# Mutating a nanobody against a thioredoxin-like protein

A loop cysteine, neighbored by hydrophobic side chains, marks this site on a thioredoxin-like fold domain-containing protein from Chloroflexota. All structures and binding effects described here are computed, not measured.

Target: MKVVYYKSIVCPRCIPTNRLIKRLKHTHPEIQVEEVEILTNMRRARADGVKHVPTIIAGTRRFYHAPTLEELVRAVKAAPESMNMA

Starting nanobody: QVQLQESGGGLVQAGGSLRLSCAASGTTLRSLPMGWYRQAPGKERELVAGIARSGSTVYADSVKGRFTISRDNAKNTVYLQMNSLKPEDTAVYYCAVITFDDDPGTPGPAYWGQGTQVTVSS

Here is the predicted structure of the unmutated complex.
């Protein structure tokens, strides 16, 4: 179970999402969280189709603002960990 | 009409240090997000270091622990201290204002300076 969060130190709109991600890490340590600073990762962001920050990628879902913790956890748990076929 | 002027580049032996300066005219840099970028021959410009409005900083992995970005608002100047220089640091270094191209959007450079050459010999 993995969440990728694209953000930037120069992004004021990212502040509520930073707080949500901090809560997620604390309450759900079983979920892998990767925070990616877009200023130093523009090639990766382009490859992932990331066109703005904040962007959370959780399973098949993308969030462009901070969802509730429940919504984010539900999105991660609904995602196949590579497969639904297992 | 923002103009940025980089200075402090030059030729230095590996292991040496340089301090780059970025002075602004036509505007104040106070609380603006700023960045140092570099471009080696045949490569894209890449962010080396950035400093947010808050003073928070970010660095490319290749320069972490060796380079330090700082700002002096009273002098309207941003600095890049470069220590333990390596031949792979050879590039033209540019300062820029970091802006968003849309809202929402991604951050990126605007208002480039002319650049200053840094050459690190082995």
């Amino acid at each position: 179970m993995k969440v990728v969060y694209y953000k930037s130190i120069v992004c004021p709109r990212c502040i509520p999402t930073n707080r949500l991600i901090k809560r997620l890490k604390h309450t759900h340590p079983e979920i892998q969280v990767e925070e990616v600073e877009i200023l130093t990762n523009m090639r990766r962001a382009r490859a992932d189709g990331v066109k703005h920050v904040p962007t959370i990628i959780a399973g098949t879902r993308r969030f462009y603002h901070a969802p509730t913790l429940e919504e984010l956890v539900r999105a991660v748990k609904a995602a196949p960990e590579s497969m639904n076929m297992a | 009409q923002v103009q940025l002027q980089e200075s402090g580049g030059g030729l230095v032996q590996a292991g040496g240090s340089l301090r780059l300066s970025c002075a602004a005219s036509g505007t104040t840099l106070r609380s603006l997000p700023m960045g140092w970028y570099r471009q080696a021959p045949g490569k894209e410009r890449e962010l080396v270091a950035g400093i947010a409005r808050s003073g928070s900083t970010v660095y490319a992995d290749s320069v972490k622990g060796r380079f330090t970005i700082s700002r002096d608002n009273a002098k309207n100047t941003v600095y890049l201290q470069m220590n333990s220089l390596k031949p792979e640091d050879t590039a033209v270094y540019y300062c820029a204002v970091i802006t968003f191209d849309d809202d929402p959007g991604t951050p990126g450079p605007a208002y480039w300076g002319q650049g200053t050459q840094v050459t690190v010999s082995s």

Numbering runs sequentially along each chain, not by an antibody scheme. Residues belong to the nanobody unless labeled as the target's.

## P33Q and P107M

P33 in CDR1 rests on target V10, and P107 in CDR3 on target V10, I38 and L39. The mutations are predicted to be tolerated, with little change, and are not kept. Q33 retains its contact, while M107 trades target V10 for S8 and V53, perhaps an even exchange.

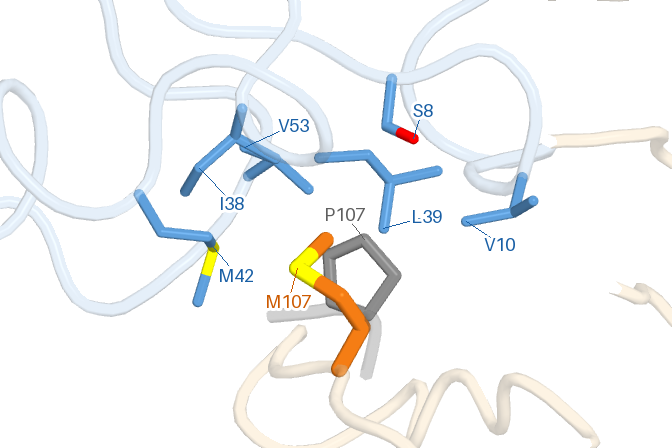
P107M near target I38, L39 and V53, with the old side chain gray, the new one orange and target residues blue. Each close-up shows one of several predicted models, with close polar atoms joined by dashes; the text goes by what most predictions agree on, which may be fewer bonds.

## P33S, G50R and Y59L

P33 contacts target V10, while G50 and Y59 in CDR2 graze target I9 and T40, respectively. Computed binding goes down sharply. No reliable pose emerges, so crowding by arginine at a former glycine is only a guess.

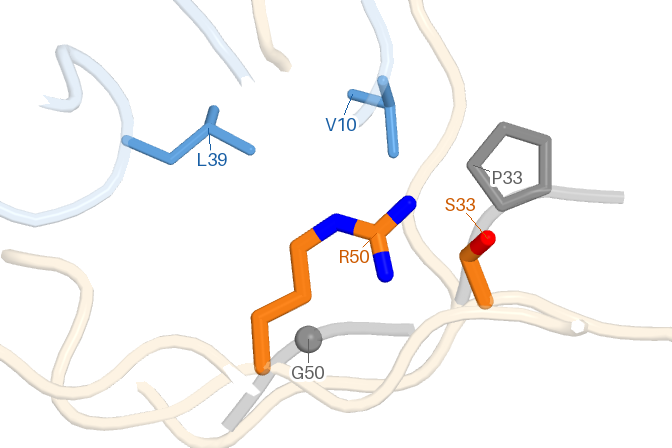
P33S and G50R with target V10 and L39.

## G105P and P107L

G105 in CDR3 forms a backbone-to-backbone hydrogen bond with target V53, and P107 covers target V10, I38 and L39. This mutant scores below the starting design. P105 meets target H52 but loses the bond, plausibly because proline lacks an amide hydrogen. L107 loses target V10, and P104 leaves target H52.

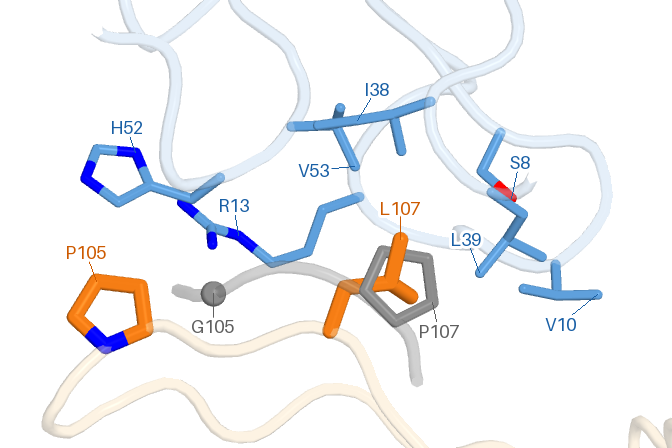
G105P and P107L with target I38, L39, H52 and V53.

## A52S and G105F

A52 in CDR2 lies against target I9, and G105 bonds to target V53. The calculation disfavors the pair. S52 keeps its contact, but F105 lies against target I38, M42, A45 and K51, packing that may not repay the lost backbone bond.

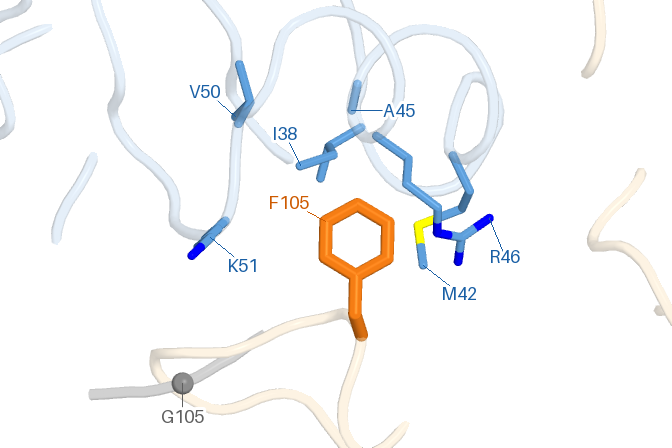
G105F with target I38, M42, A45 and K51, the old binder overlaid on the new pose.

## I98N and G105S

I98 in CDR3 contacts target L39, while G105 pairs with the backbone of target V53. These mutations are predicted to be severely damaging. There is no trustworthy pose to inspect, though a polar amide probably suits the target's leucine poorly.

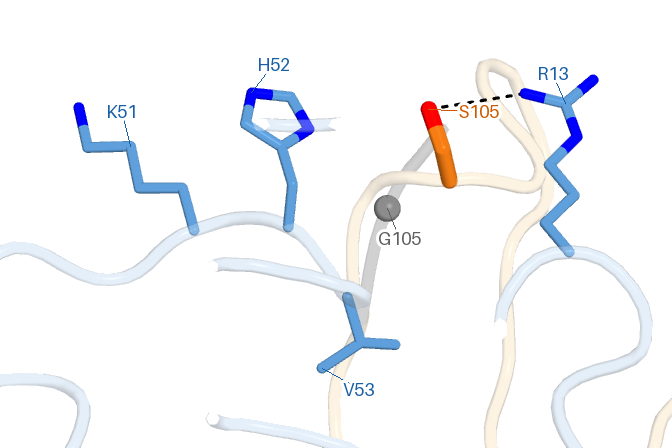
G105S with target R13, H52 and V53.

## D102Y and P104A

In CDR3, D102 has no consistent partner and P104 leans on target H52. Computed binding goes up, making this the best design so far. Y102 lies against target P12 and R13, both helical, and its backbone hydrogen-bonds to that arginine. F100 also gains target R13, while A104 makes only glancing contacts and P107 loses target V10. Added aromatic packing on the helix may outweigh those losses.

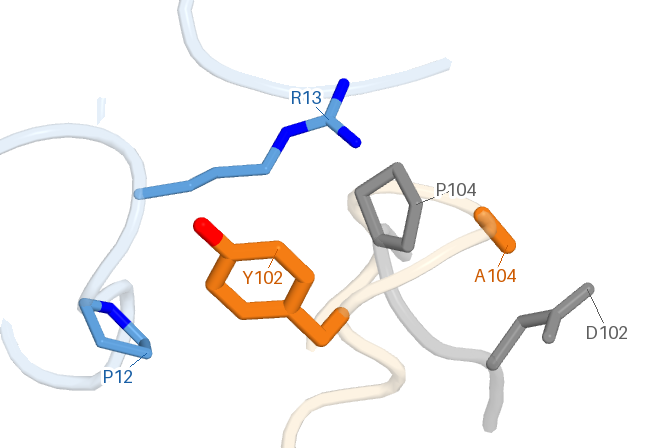
D102Y and P104A with target P12 and R13, the old binder overlaid on the new pose.

## P33I and F100V

P33 touches target V10, while F100 in CDR3 spans target V10, C11, P12, R13 and V53. The mutant scores far below the best design so far. I33 and V100 each reach only target V10, and Y102 loses target P12 and its hydrogen bond. Valine seems too small to replace the ring.

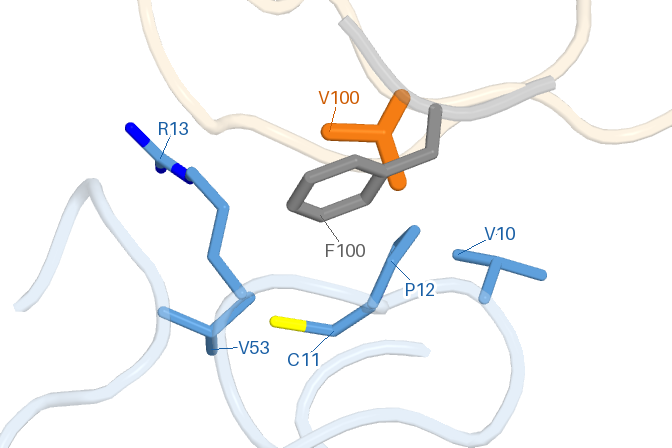
F100V with target V10, C11, P12, R13 and V53.

## P33N and R53S

P33 sits on target V10, and R53 in CDR2 makes no lasting contact. Together the mutations are predicted to boost binding, and both are kept. N33 touches the same valine and S53 remains unengaged, so the contacts do not explain the gain.

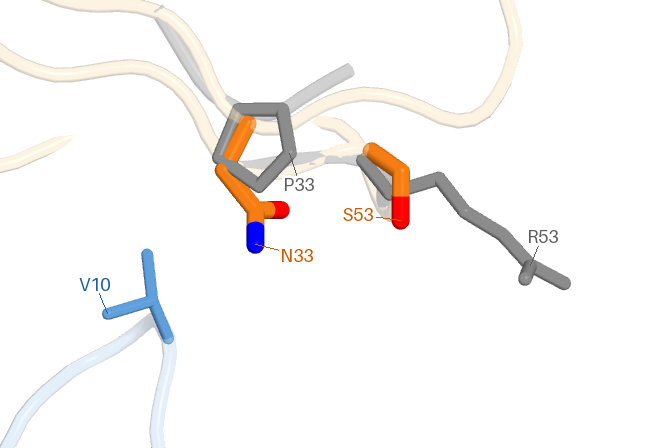
P33N and R53S with target V10.

## A52S, T99R and G105N

A52 contacts target I9, T99 in CDR3 has no regular partner, and G105 bonds to target V53. The calculation favors this mutant, which becomes the best design so far. N105 preserves the backbone bond, hydrogen-bonds to target R13 and rests against target H52. S52 and R99 only brush the target, P107 regains target V10, and F100 loses target V53. Asparagine's bridging of helix and loop could explain the gain, but its effect is not isolated.

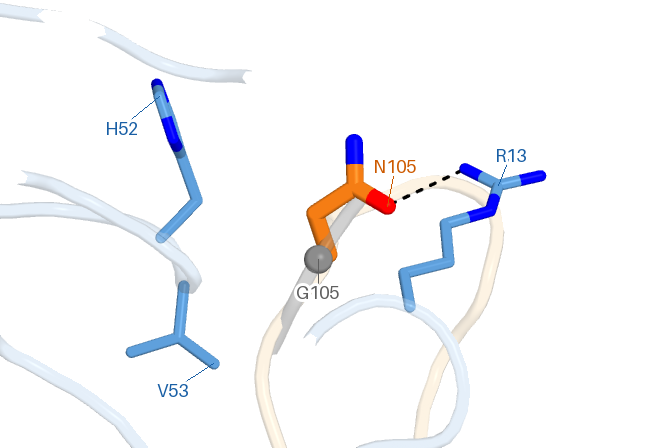
G105N with target R13, H52 and V53.

## N33S and N105G

N33 meets target V10, and N105 engages target R13, H52 and V53. Computed binding drops steeply. In a shifted pose, S33 hydrogen-bonds to the backbone of target V10, G105 bonds to target H52 instead of V53, and F100 loses target P12. One or both asparagines may help hold the orientation.

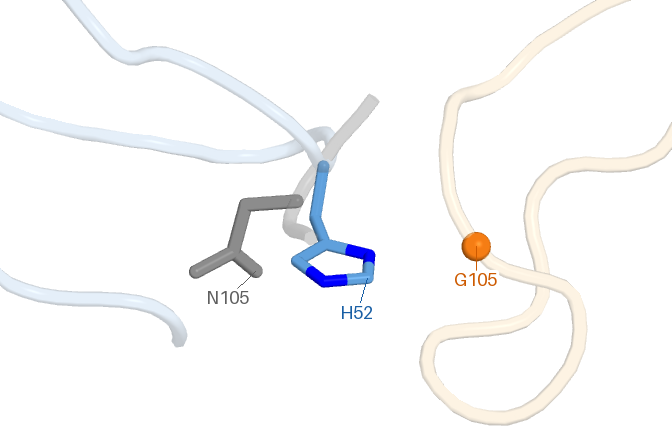
N105G with target H52, the old binder overlaid on the new pose.

## Y59N, Y102D and N105S

Y59 skims target T40, Y102 covers target P12 and R13, and N105 links target R13, H52 and V53. The combination is predicted to diminish binding. N59 and S105 preserve the earlier contacts, whereas D102 keeps only the backbone bond to target R13. Lost ring packing is the likeliest cause, despite aspartate's complementary charge.

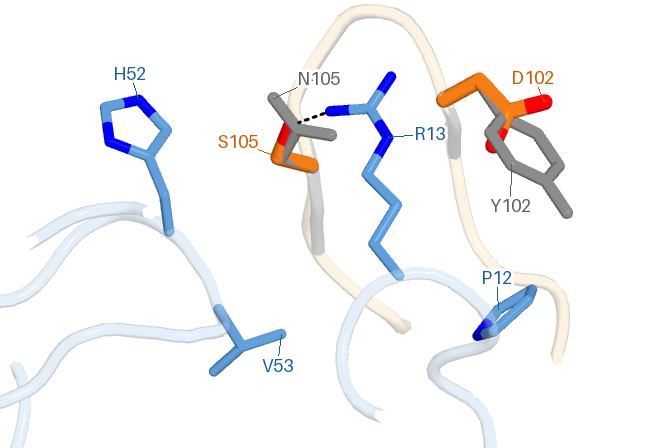
Y102D and N105S with target P12, R13, H52 and V53.

## G50M, I98F and G108V

G50 lightly touches target I9, I98 contacts target V10 and L39, and G108 in CDR3 grazes target L39. This mutant scores below the best design so far. M50 reaches target I9, V10 and L39, but F98 and F100 lose that valine and V108 makes no stable contact. The added bulk may displace useful CDR3 packing.

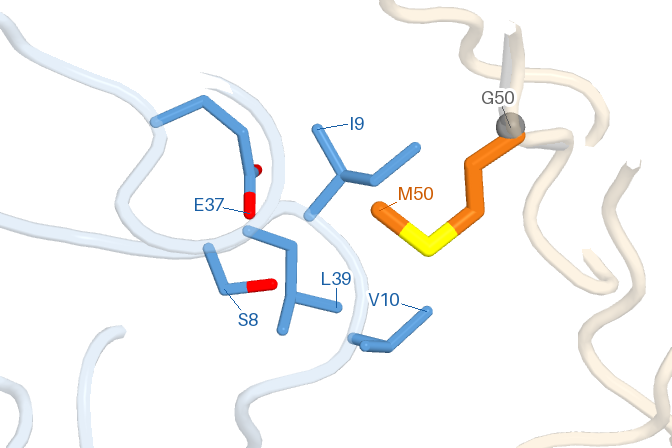
G50M with target I9, V10 and L39.

## I98L, F100M and Y102F

I98 lies on target V10 and L39, F100 on target V10 through R13, and Y102 on target P12 and R13. The calculation strongly disfavors these mutations. The pose changes: L98 loses target L39, M100 hardly reaches the target, and F102 moves to target V10, I38, L39, M42 and V53. N105 loses both hydrogen bonds. Conservative substitutions can apparently combine to rearrange CDR3, and a new salt bridge from D101 to target R13 does not compensate.

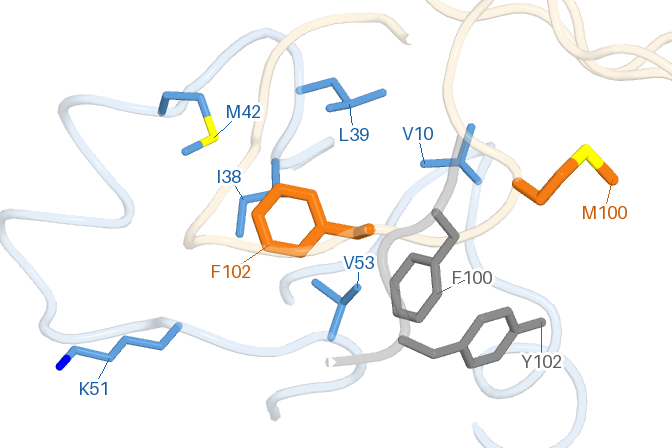
F100M and Y102F with target V10, I38, L39 and V53, the old binder overlaid on the new pose.

## S56N, F100Y and P107I

S56 in CDR2 contacts target I9, F100 spans target V10 through R13, and P107 touches target S8, V10, I38 and L39. Computed binding goes down. Y100 hydrogen-bonds to the backbone of target V53 but loses target V10. N56 loosens from target I9, and I107 exchanges target S8 and I38 for V53. The lost packing may cost more than the new contacts supply.

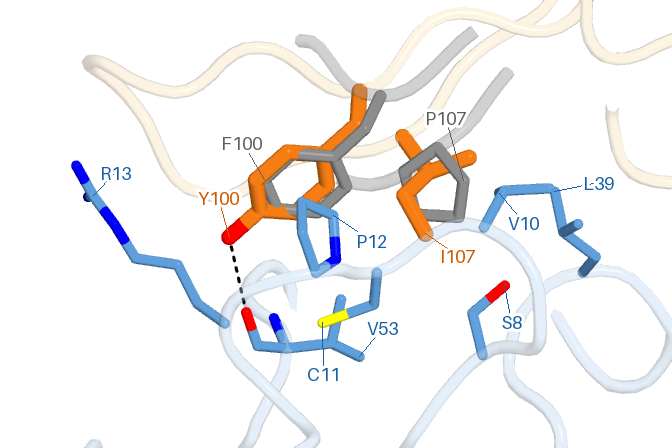
F100Y and P107I with target V10, C11, L39 and V53.

## N33V and T57W

N33 rests on target V10, and T57 in CDR2 brushes target I9. The pair is predicted to be damaging. Both replacements make much the same contacts, leaving the cause unclear.

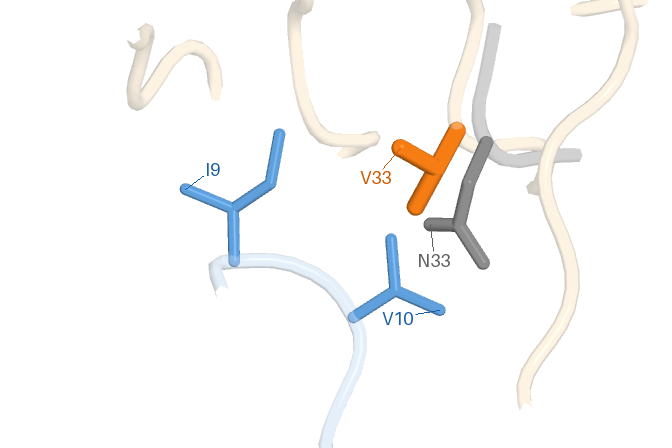
N33V with target I9 and V10.

## N33W and S52Q

N33 contacts target V10, while S52 just reaches target I9. The mutant scores far below the best design so far. W33 covers both target residues and Q52 presses against target I9. Contacts alone do not explain the drop, though these larger side chains may crowd the loop.

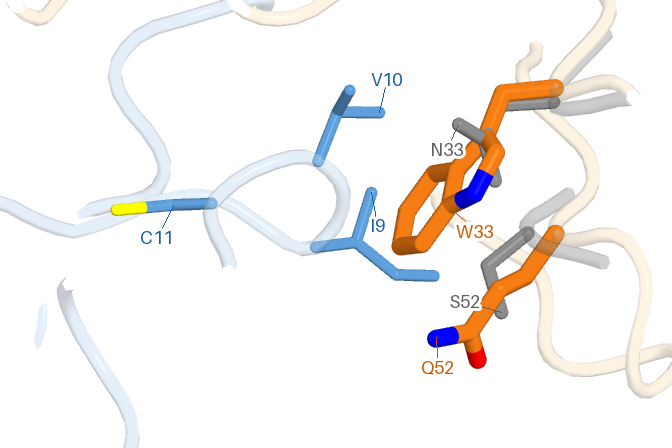
N33W and S52Q with target I9, V10 and C11.

## The resulting design

The best design overall carries P33N, A52S, R53S, T99R, D102Y, P104A and G105N, and its computed binding is far above that of the starting nanobody.

Final sequence: QVQLQESGGGLVQAGGSLRLSCAASGTTLRSLNMGWYRQAPGKERELVAGISSSGSTVYADSVKGRFTISRDNAKNTVYLQMNSLKPEDTAVYYCAVIRFDYDANTPGPAYWGQGTQVTVSS

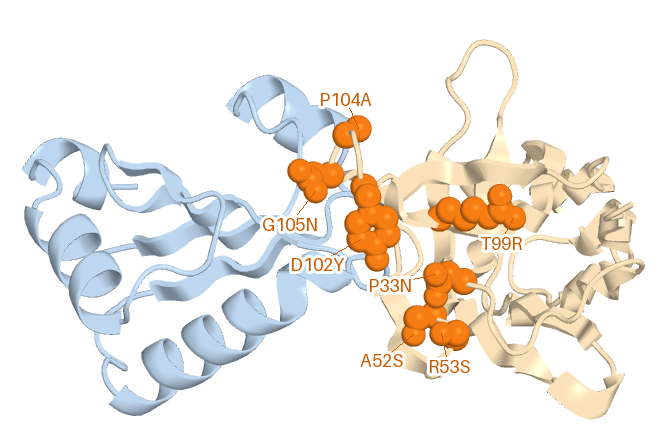
The final complex, with the target pale blue, the binder pale orange and side chains that differ from the start as orange spheres.

## What this target wants

Because every mutant combines mutations, preferences at single positions are inferences. The predictions favor an interface led by CDR3, with phenylalanine at 100 across target V10 through R13 and tyrosine at 102 against target P12 and R13. At 105 they favor asparagine, which bonds to target R13 while keeping the backbone pairing with target V53.

The hydrophobic patch formed by target I9, V10, I38 and L39 suits I98, P107, V58 and framework L47, with compact polar N33 and S56 alongside. The calculation disfavors mutants that remove the ring at 100 or 102, break the backbone bond at 105, or put large side chains at 50 or hydrophobic replacements at 33, even when they create new contacts.